# Side-chain edits in a minibinder against a MalT-like TPR protein

The target was a MalT-like TPR region domain-containing protein from an unclassified Mesorhizobium.

Target sequence: MKGSSLFLLRRYSEAVGSYQKAGDQFFIHPFLAAAYAHLGETQKARAEVQEALIRKHDLTIRLISRLPFAHQVDLELFTSGFRKAGFPA

Starting minibinder sequence: MSNMSKKEKKKEEKRLKRIGSLLIKMAKVFGKLINILSAEGDAAPKNPAYRKYAKKFQRILEEIKEARAQ

Predicted structure:
């Protein structure tokens, strides 16, 4: 199961990456960074953080933390994931 | 768990594909919200576009949570 889940997450990341090449303006990279961080793929997570910052250099945890989550637990989950991936404070 | 049936693998792939589609939609809405927040700061919640995308963001997140729970 864990091996299959990792394989499917990798396929998902490849599909999303293809869509990003077509669009270039999508903020998909922070979500890829968090996914790779969860998988223990630290180098890939860092690379996605860099791609996000190329598109928006002031994309910080402080800015991301202002997103309109309905629930505090979701806000904390996303900000901790972005922090693990290496987004600046 | 390594012996999942073909039917179970196909069902899991469908669910993952739906989650992927929802994440792409959320990423688009995320970008819109971040740009408004960056430009308008504390005034952002008064912007009708921000309010629209905020509701969409929240709805998409709930759909992702529902899809992951299955």
């Amino acid at each position: 199961m864990k091996g299959s889940s990792l394989f499917l997450l990798r396929r998902y990341s490849e599909a999303v990456g293809s869509y990003q090449k077509a669009g270039d303006q999508f903020f998909i990279h922070p979500f890829l960074a968090a996914a790779y961080a969860h998988l223990g793929e630290t180098q890939k997570a860092r690379a996605e953080v860099q791609e996000a910052l190329i598109r928006k250099h002031d994309l910080t945890i402080r800015l991301i933390s202002r997103l309109p989550f309905a629930h505090q637990v979701d806000l904390e989950l996303f900000t901790s994931g972005f922090r693990k991936a290496g987004f600046p404070a | 768990m390594s012996n999942m049936s073909k039917k179970e693998k196909k069902k899991e792939e469908k669910r993952l594909k739906r989650i992927g589609s929802l994440l792409i939609k959320m990423a688009k809405v995320f970008g819109k919200l971040i740009n408004i927040l960056s430009a308008e700061g504390d005034a952002a919640p008064k912007n009708p576009a921000y309010r629209k995308y905020a509701k969409k963001f929240q709805r998409i997140l709930e759909e992702i949570k529902e899809a992951r729970a299955q």

All structures and effects on binding described here were computed by a prediction model, and none was measured in the laboratory.

## The target's Y12 region and P68 loop

The first variant carried the binder edits E13L+I24V, both in helix 1. E13 had only grazed target L8, while I24 had rested against target Y19. Predicted binding was essentially unchanged, and the starting design remained the parent. L13 found no lasting contact, and the smaller V24 still reached Y19, suggesting that little had been gained or lost.

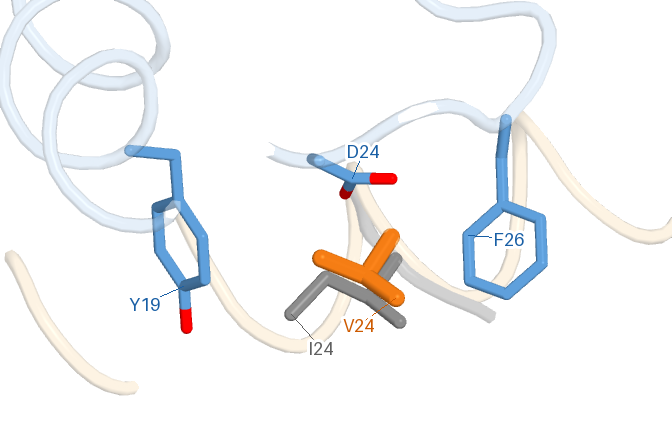
I24V near target Y19, D24 and F26, with the parent overlaid on the new pose (old side chain gray, new one orange, target residues blue). Each close-up shows one of several predicted models, with close polar atoms joined by dashes; the description keeps to bonds found in a majority of the models.

L23H+Q58R changed one residue in each helix. L23 had lain against target Y12, and Q58, in helix 2, had hydrogen-bonded to the backbone of target P68 and touched A70. This variant ranked better and became the parent. H23 stayed on Y12, while R58 kept both glutamine contacts and added packing against P68. The long arginine may have covered this target loop more fully, or the histidine ring may have suited the tyrosine, but neither edit was tested alone.

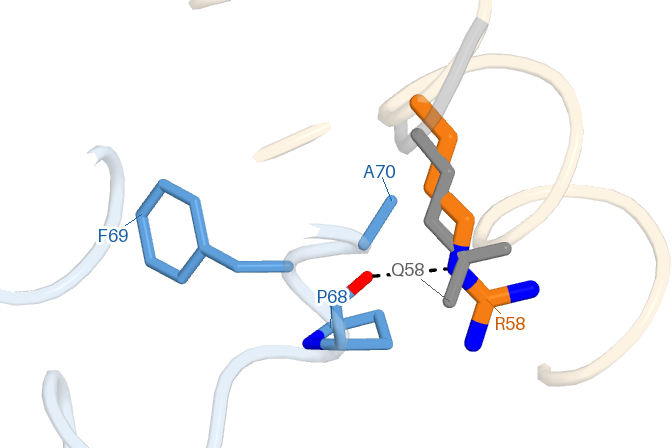
Q58R beside target P68, F69 and A70.

I24L+K28M altered helix 1, where I24 had contacted target S18 and Y19 in the new parent, and K28 had leaned on target F27. Predicted binding was improved, and both edits were carried forward into the parent. L24 met target Y12 instead, M28 remained on F27, and binder F57 gained contact with target F78. An uncharged methionine plausibly suited the aromatic ring better than lysine, although the repacking at position 24 could equally have been responsible.

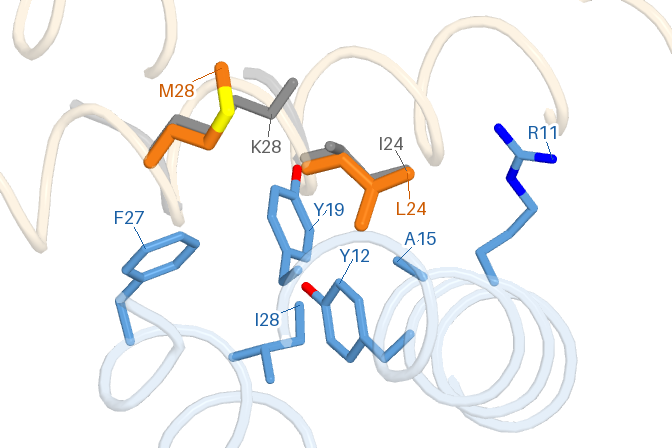
I24L+K28M among target R11, Y12, A15, Y19, F27 and I28, with the earlier binder overlaid on the new pose.

Y50F+F57K replaced two aromatic residues of helix 2. Y50 had touched target P68, and F57 had nestled among target L67, P68, F69 and F78. The variant ranked far worse than the parent. F50 preserved its contact, whereas K57 retained only P68, forming a hydrogen bond to its backbone as binder R58 lost its own. Putting a charge in place of a ring on this nonpolar patch was the likelier cause.

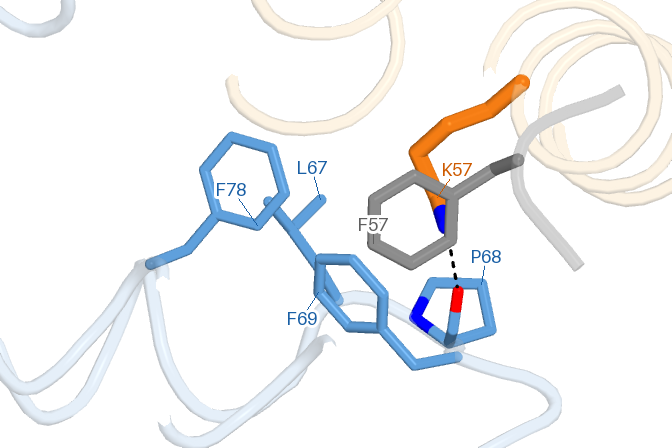
F57K with target L67, P68, F69 and F78.

In G20Y+R58Y, tyrosines replaced a helix 1 glycine that had skimmed target F7, L8 and R11, and the arginine that had engaged target A70 and the P68 backbone. The predicted effect was negative. Y20 lay against R11 and hydrogen-bonded to its backbone, while Y58 kept the P68 bond and covered P68, F69 and A70. Binder F57 lost contact with P68, but otherwise the contacts did not explain the decline.

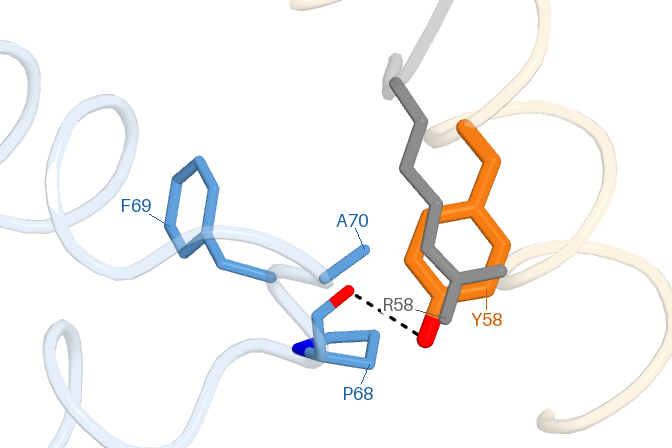
R58Y alongside target P68, F69 and A70.

## The target surface from K56 to F78

I34Y+L37I fell late in helix 1. I34 had sat among target F26, L59, L63, I64 and L67, and L37 against target R66 and L67. Predicted binding was greatly reduced. I37 kept the same partners, but Y34 left I64 and L67, reached target K56 and formed hydrogen bonds with target D58 and the L59 backbone. Binder S38 lost its bond to K56. The tyrosine was probably too large and polar for the site that isoleucine had filled.

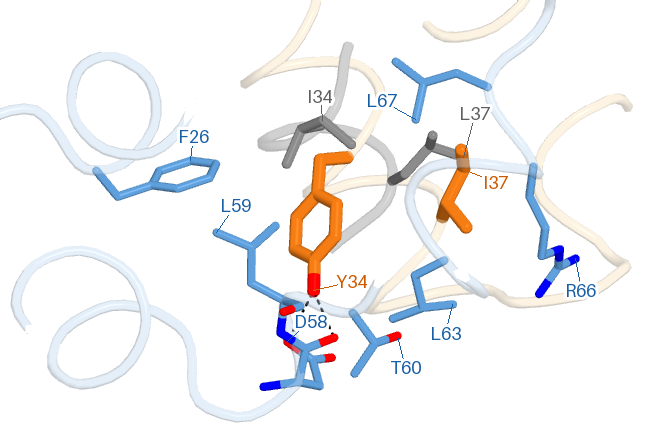
I34Y+L37I amid target F26, D58, L59, T60, L63, R66 and L67.

The variant M26I+F57Y changed a helix 1 methionine that had touched target F31 and F78, along with the phenylalanine on target L67, P68, F69 and F78. It ranked much worse than the parent. I26 only brushed F31, whereas Y57 kept all the phenylalanine's partners. The shorter, branched isoleucine may have left a gap, and the added hydroxyl may have been costly to bury; the two effects could not be separated.

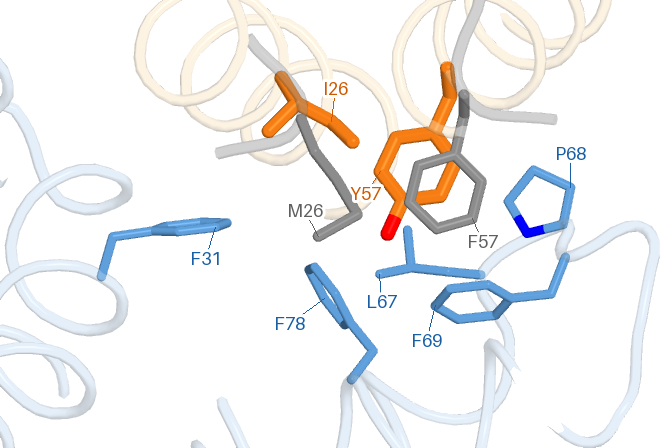
M26I+F57Y with target F31, L67, P68, F69 and F78.

S38Y+E62L replaced a helix 1 serine that had hydrogen-bonded to target K56 and D58, and a helix 2 glutamate near the similarly charged target D74. The predicted effect was strongly negative. Y38 lay against K56 and D58 without bonding to them, and L62 had no stable partner. Binder F30, L37 and F57 also lost some packing. The missing hydrogen bonds and added bulk probably outweighed any relief of charge repulsion.

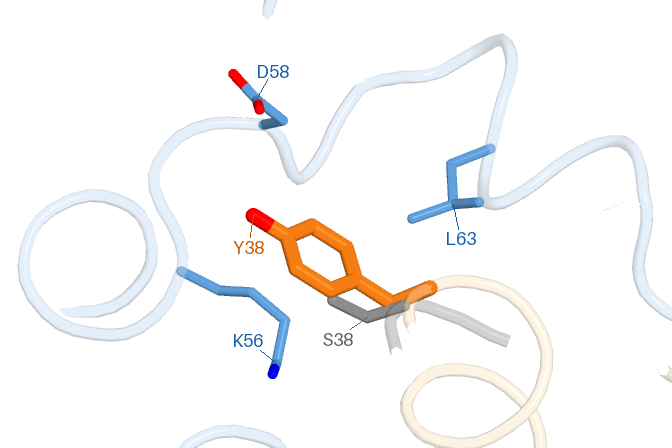
S38Y next to target K56, D58 and L63.

F57Y+R58H edited neighbors in helix 2 that together had covered target L67 through A70, with F57 also reaching target F78. Relative to the parent, predicted binding was sharply reduced. H58 preserved the bond to the P68 backbone, but Y57 contacted only target F69. Both variants containing F57Y had thus fared badly, suggesting that a hydroxyl was unwelcome here, though each carried a second edit.

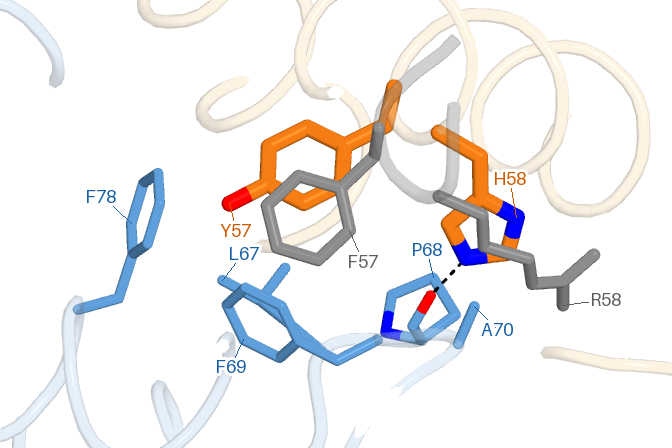
F57Y+R58H facing target L67, P68, F69, A70 and F78.

A54G+E62P also lay in helix 2, where A54 had rested on target P68 and E62 had been close to target D74. The variant ranked worse. G54 scarcely reached P68, and P62 made no persistent contact. Glycine and proline both tend to destabilize helices, which may have added to the cost of removing the alanine methyl group.

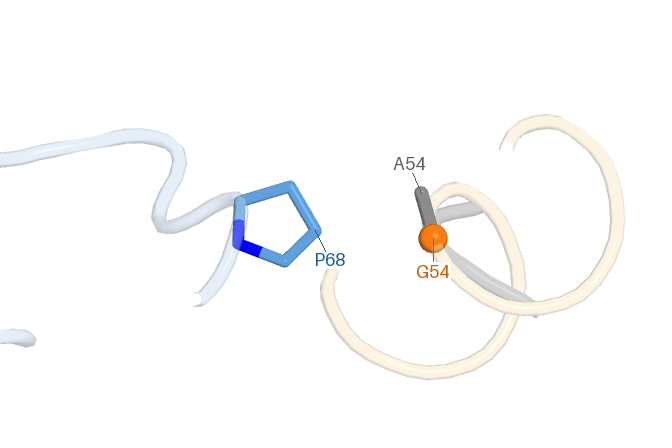
A54G opposite target P68.

M28D+S38Q exchanged the methionine on target F27 and the serine bonded to target K56 and D58. A large reduction in predicted binding followed. D28 had no steady partner, while Q38 kept both hydrogen bonds and pressed against target K56 and L63. Binder I34 and N35 lost contact with target F26. Aspartate was probably a poor match for the F27 ring, and the longer glutamine may have displaced nearby packing.

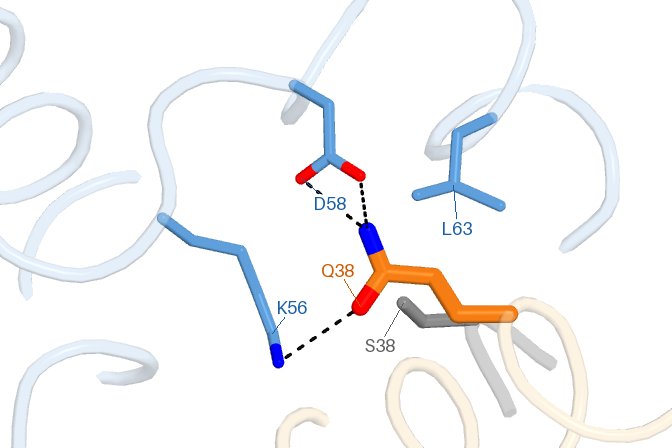
S38Q near target K56, D58 and L63.

## The aromatic patch around target F27 and F31

In A27M+E62K, the edits replaced a helix 1 alanine that had touched target F31 and reversed the charge near target D74. The variant ranked about level with the parent and was not kept. M27 extended to target Y12 and I28 as well as F31, while K62 formed no lasting contact. The extra packing and the removal of a like charge together brought no evident benefit, a result the contacts did not explain.

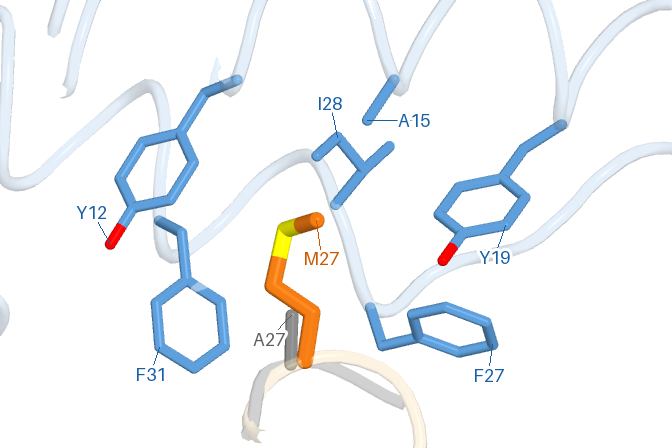
A27M among target Y12, A15, Y19, F27, I28 and F31.

I19M+F30W changed two residues of helix 1. I19 had made marginal contact with target L8, and F30 had been enclosed by target F27, P30, F31, L59, I64, L67, F78 and F82. Predicted binding was reduced. M19 had no stable contact, and W30 kept every partner except F78, but binder F57 came away from target L67, P68 and F78. The larger indole may have been accommodated at the expense of helix 2 packing.

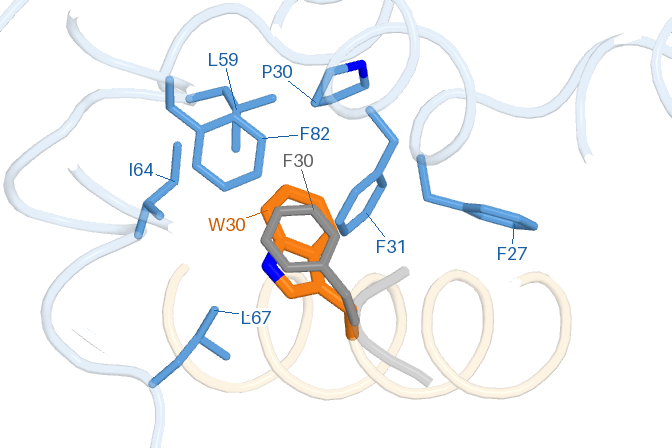
F30W with target F27, P30, F31, L59, I64, L67 and F82.

M28F+F30D replaced the methionine on target F27 and the phenylalanine in that same hydrophobic pocket. This variant ranked worse than the parent. F28 merely grazed target Q25, and D30 retained only F27. A short, charged side chain presumably left the pocket unfilled, although M28F may also have contributed.

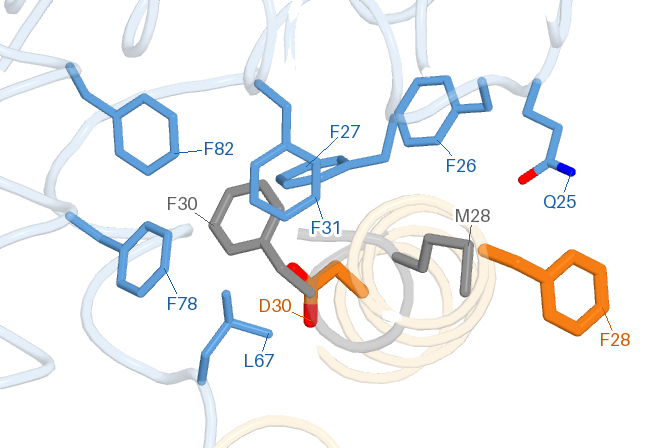
M28F+F30D near target Q25, F26, F27, F31, L67, F78 and F82.

L16K+M28Y altered helix 1 residues that had contacted target F7 and F27, respectively. The predicted effect was roughly neutral, so the parent was retained. K16 made no sustained contact, and Y28 took over the packing on F27. Unless the edits offset each other, the F7 contact was dispensable and a ring could stand in for methionine at position 28.

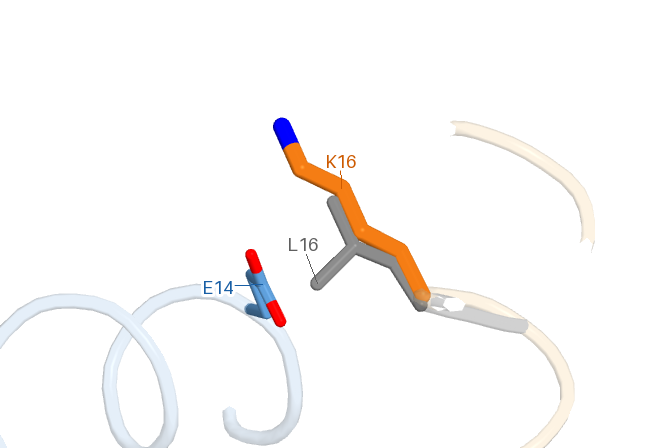
L16K and target E14, with the parent overlaid on the new pose.

M26Q+A54D put polar residues where M26 had met target F31 and F78, and A54 had met target P68. The predicted effect was negative. Q26 made only glancing contact with the two rings. D54 stayed on P68, but binder F57 lost that proline and binder R58 lost target A70. Both sites probably preferred nonpolar side chains, though the share of each edit was unknown.

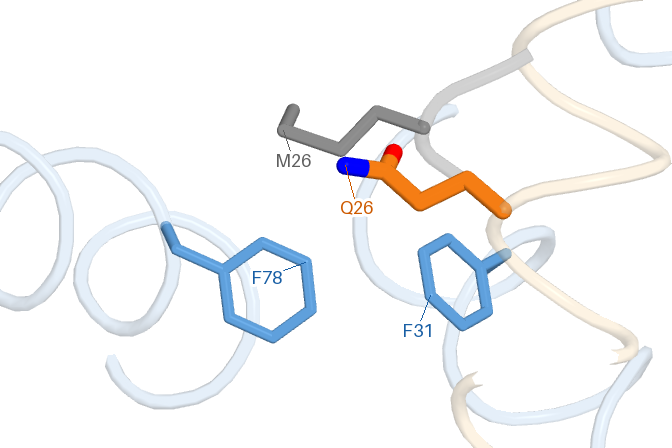
M26Q beside target F31 and F78.

## The interface as a whole

The best design overall carried L23H+I24L+K28M+Q58R. It ranked far better than the starting design, and its interface was predicted with confidence.

Final minibinder sequence: MSNMSKKEKKKEEKRLKRIGSLHLKMAMVFGKLINILSAEGDAAPKNPAYRKYAKKFRRILEEIKEARAQ

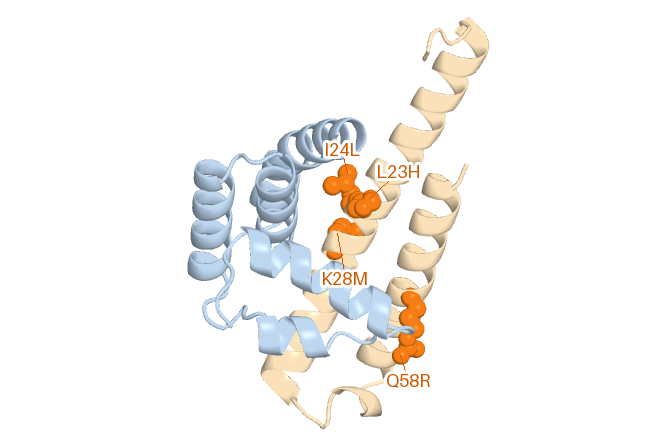
The final complex, with the target pale blue, the binder pale orange and the side chains of L23H+I24L+K28M+Q58R as orange spheres.

The predictions favored a closely fitted hydrophobic core, though the paired edits left each positional preference an inference. Binder F30 filled the target's phenylalanine-rich pocket, flanked by a flexible, nonpolar M26 and an aliphatic I34. On helix 2, binder F57 covered target L67, P68, F69 and F78, with the small A54 against P68.

Around this core, the favored binder residues were H23 and L24 on target Y12, methionine or possibly tyrosine at position 28 on target F27, and R58 at the target P68 backbone. A small hydrogen-bonding serine at position 38 suited target K56 and D58. The modelled salt bridges from binder D42 to target R66 and from binder K65 to target D74 were never tested by an edit.

The predictions disfavored variants with charged or polar groups in the core, larger side chains at binder positions 30, 34 or 38, or glycine and proline in helix 2. Added contacts or hydrogen bonds did not reliably improve predicted binding, especially when existing nonpolar packing was lost.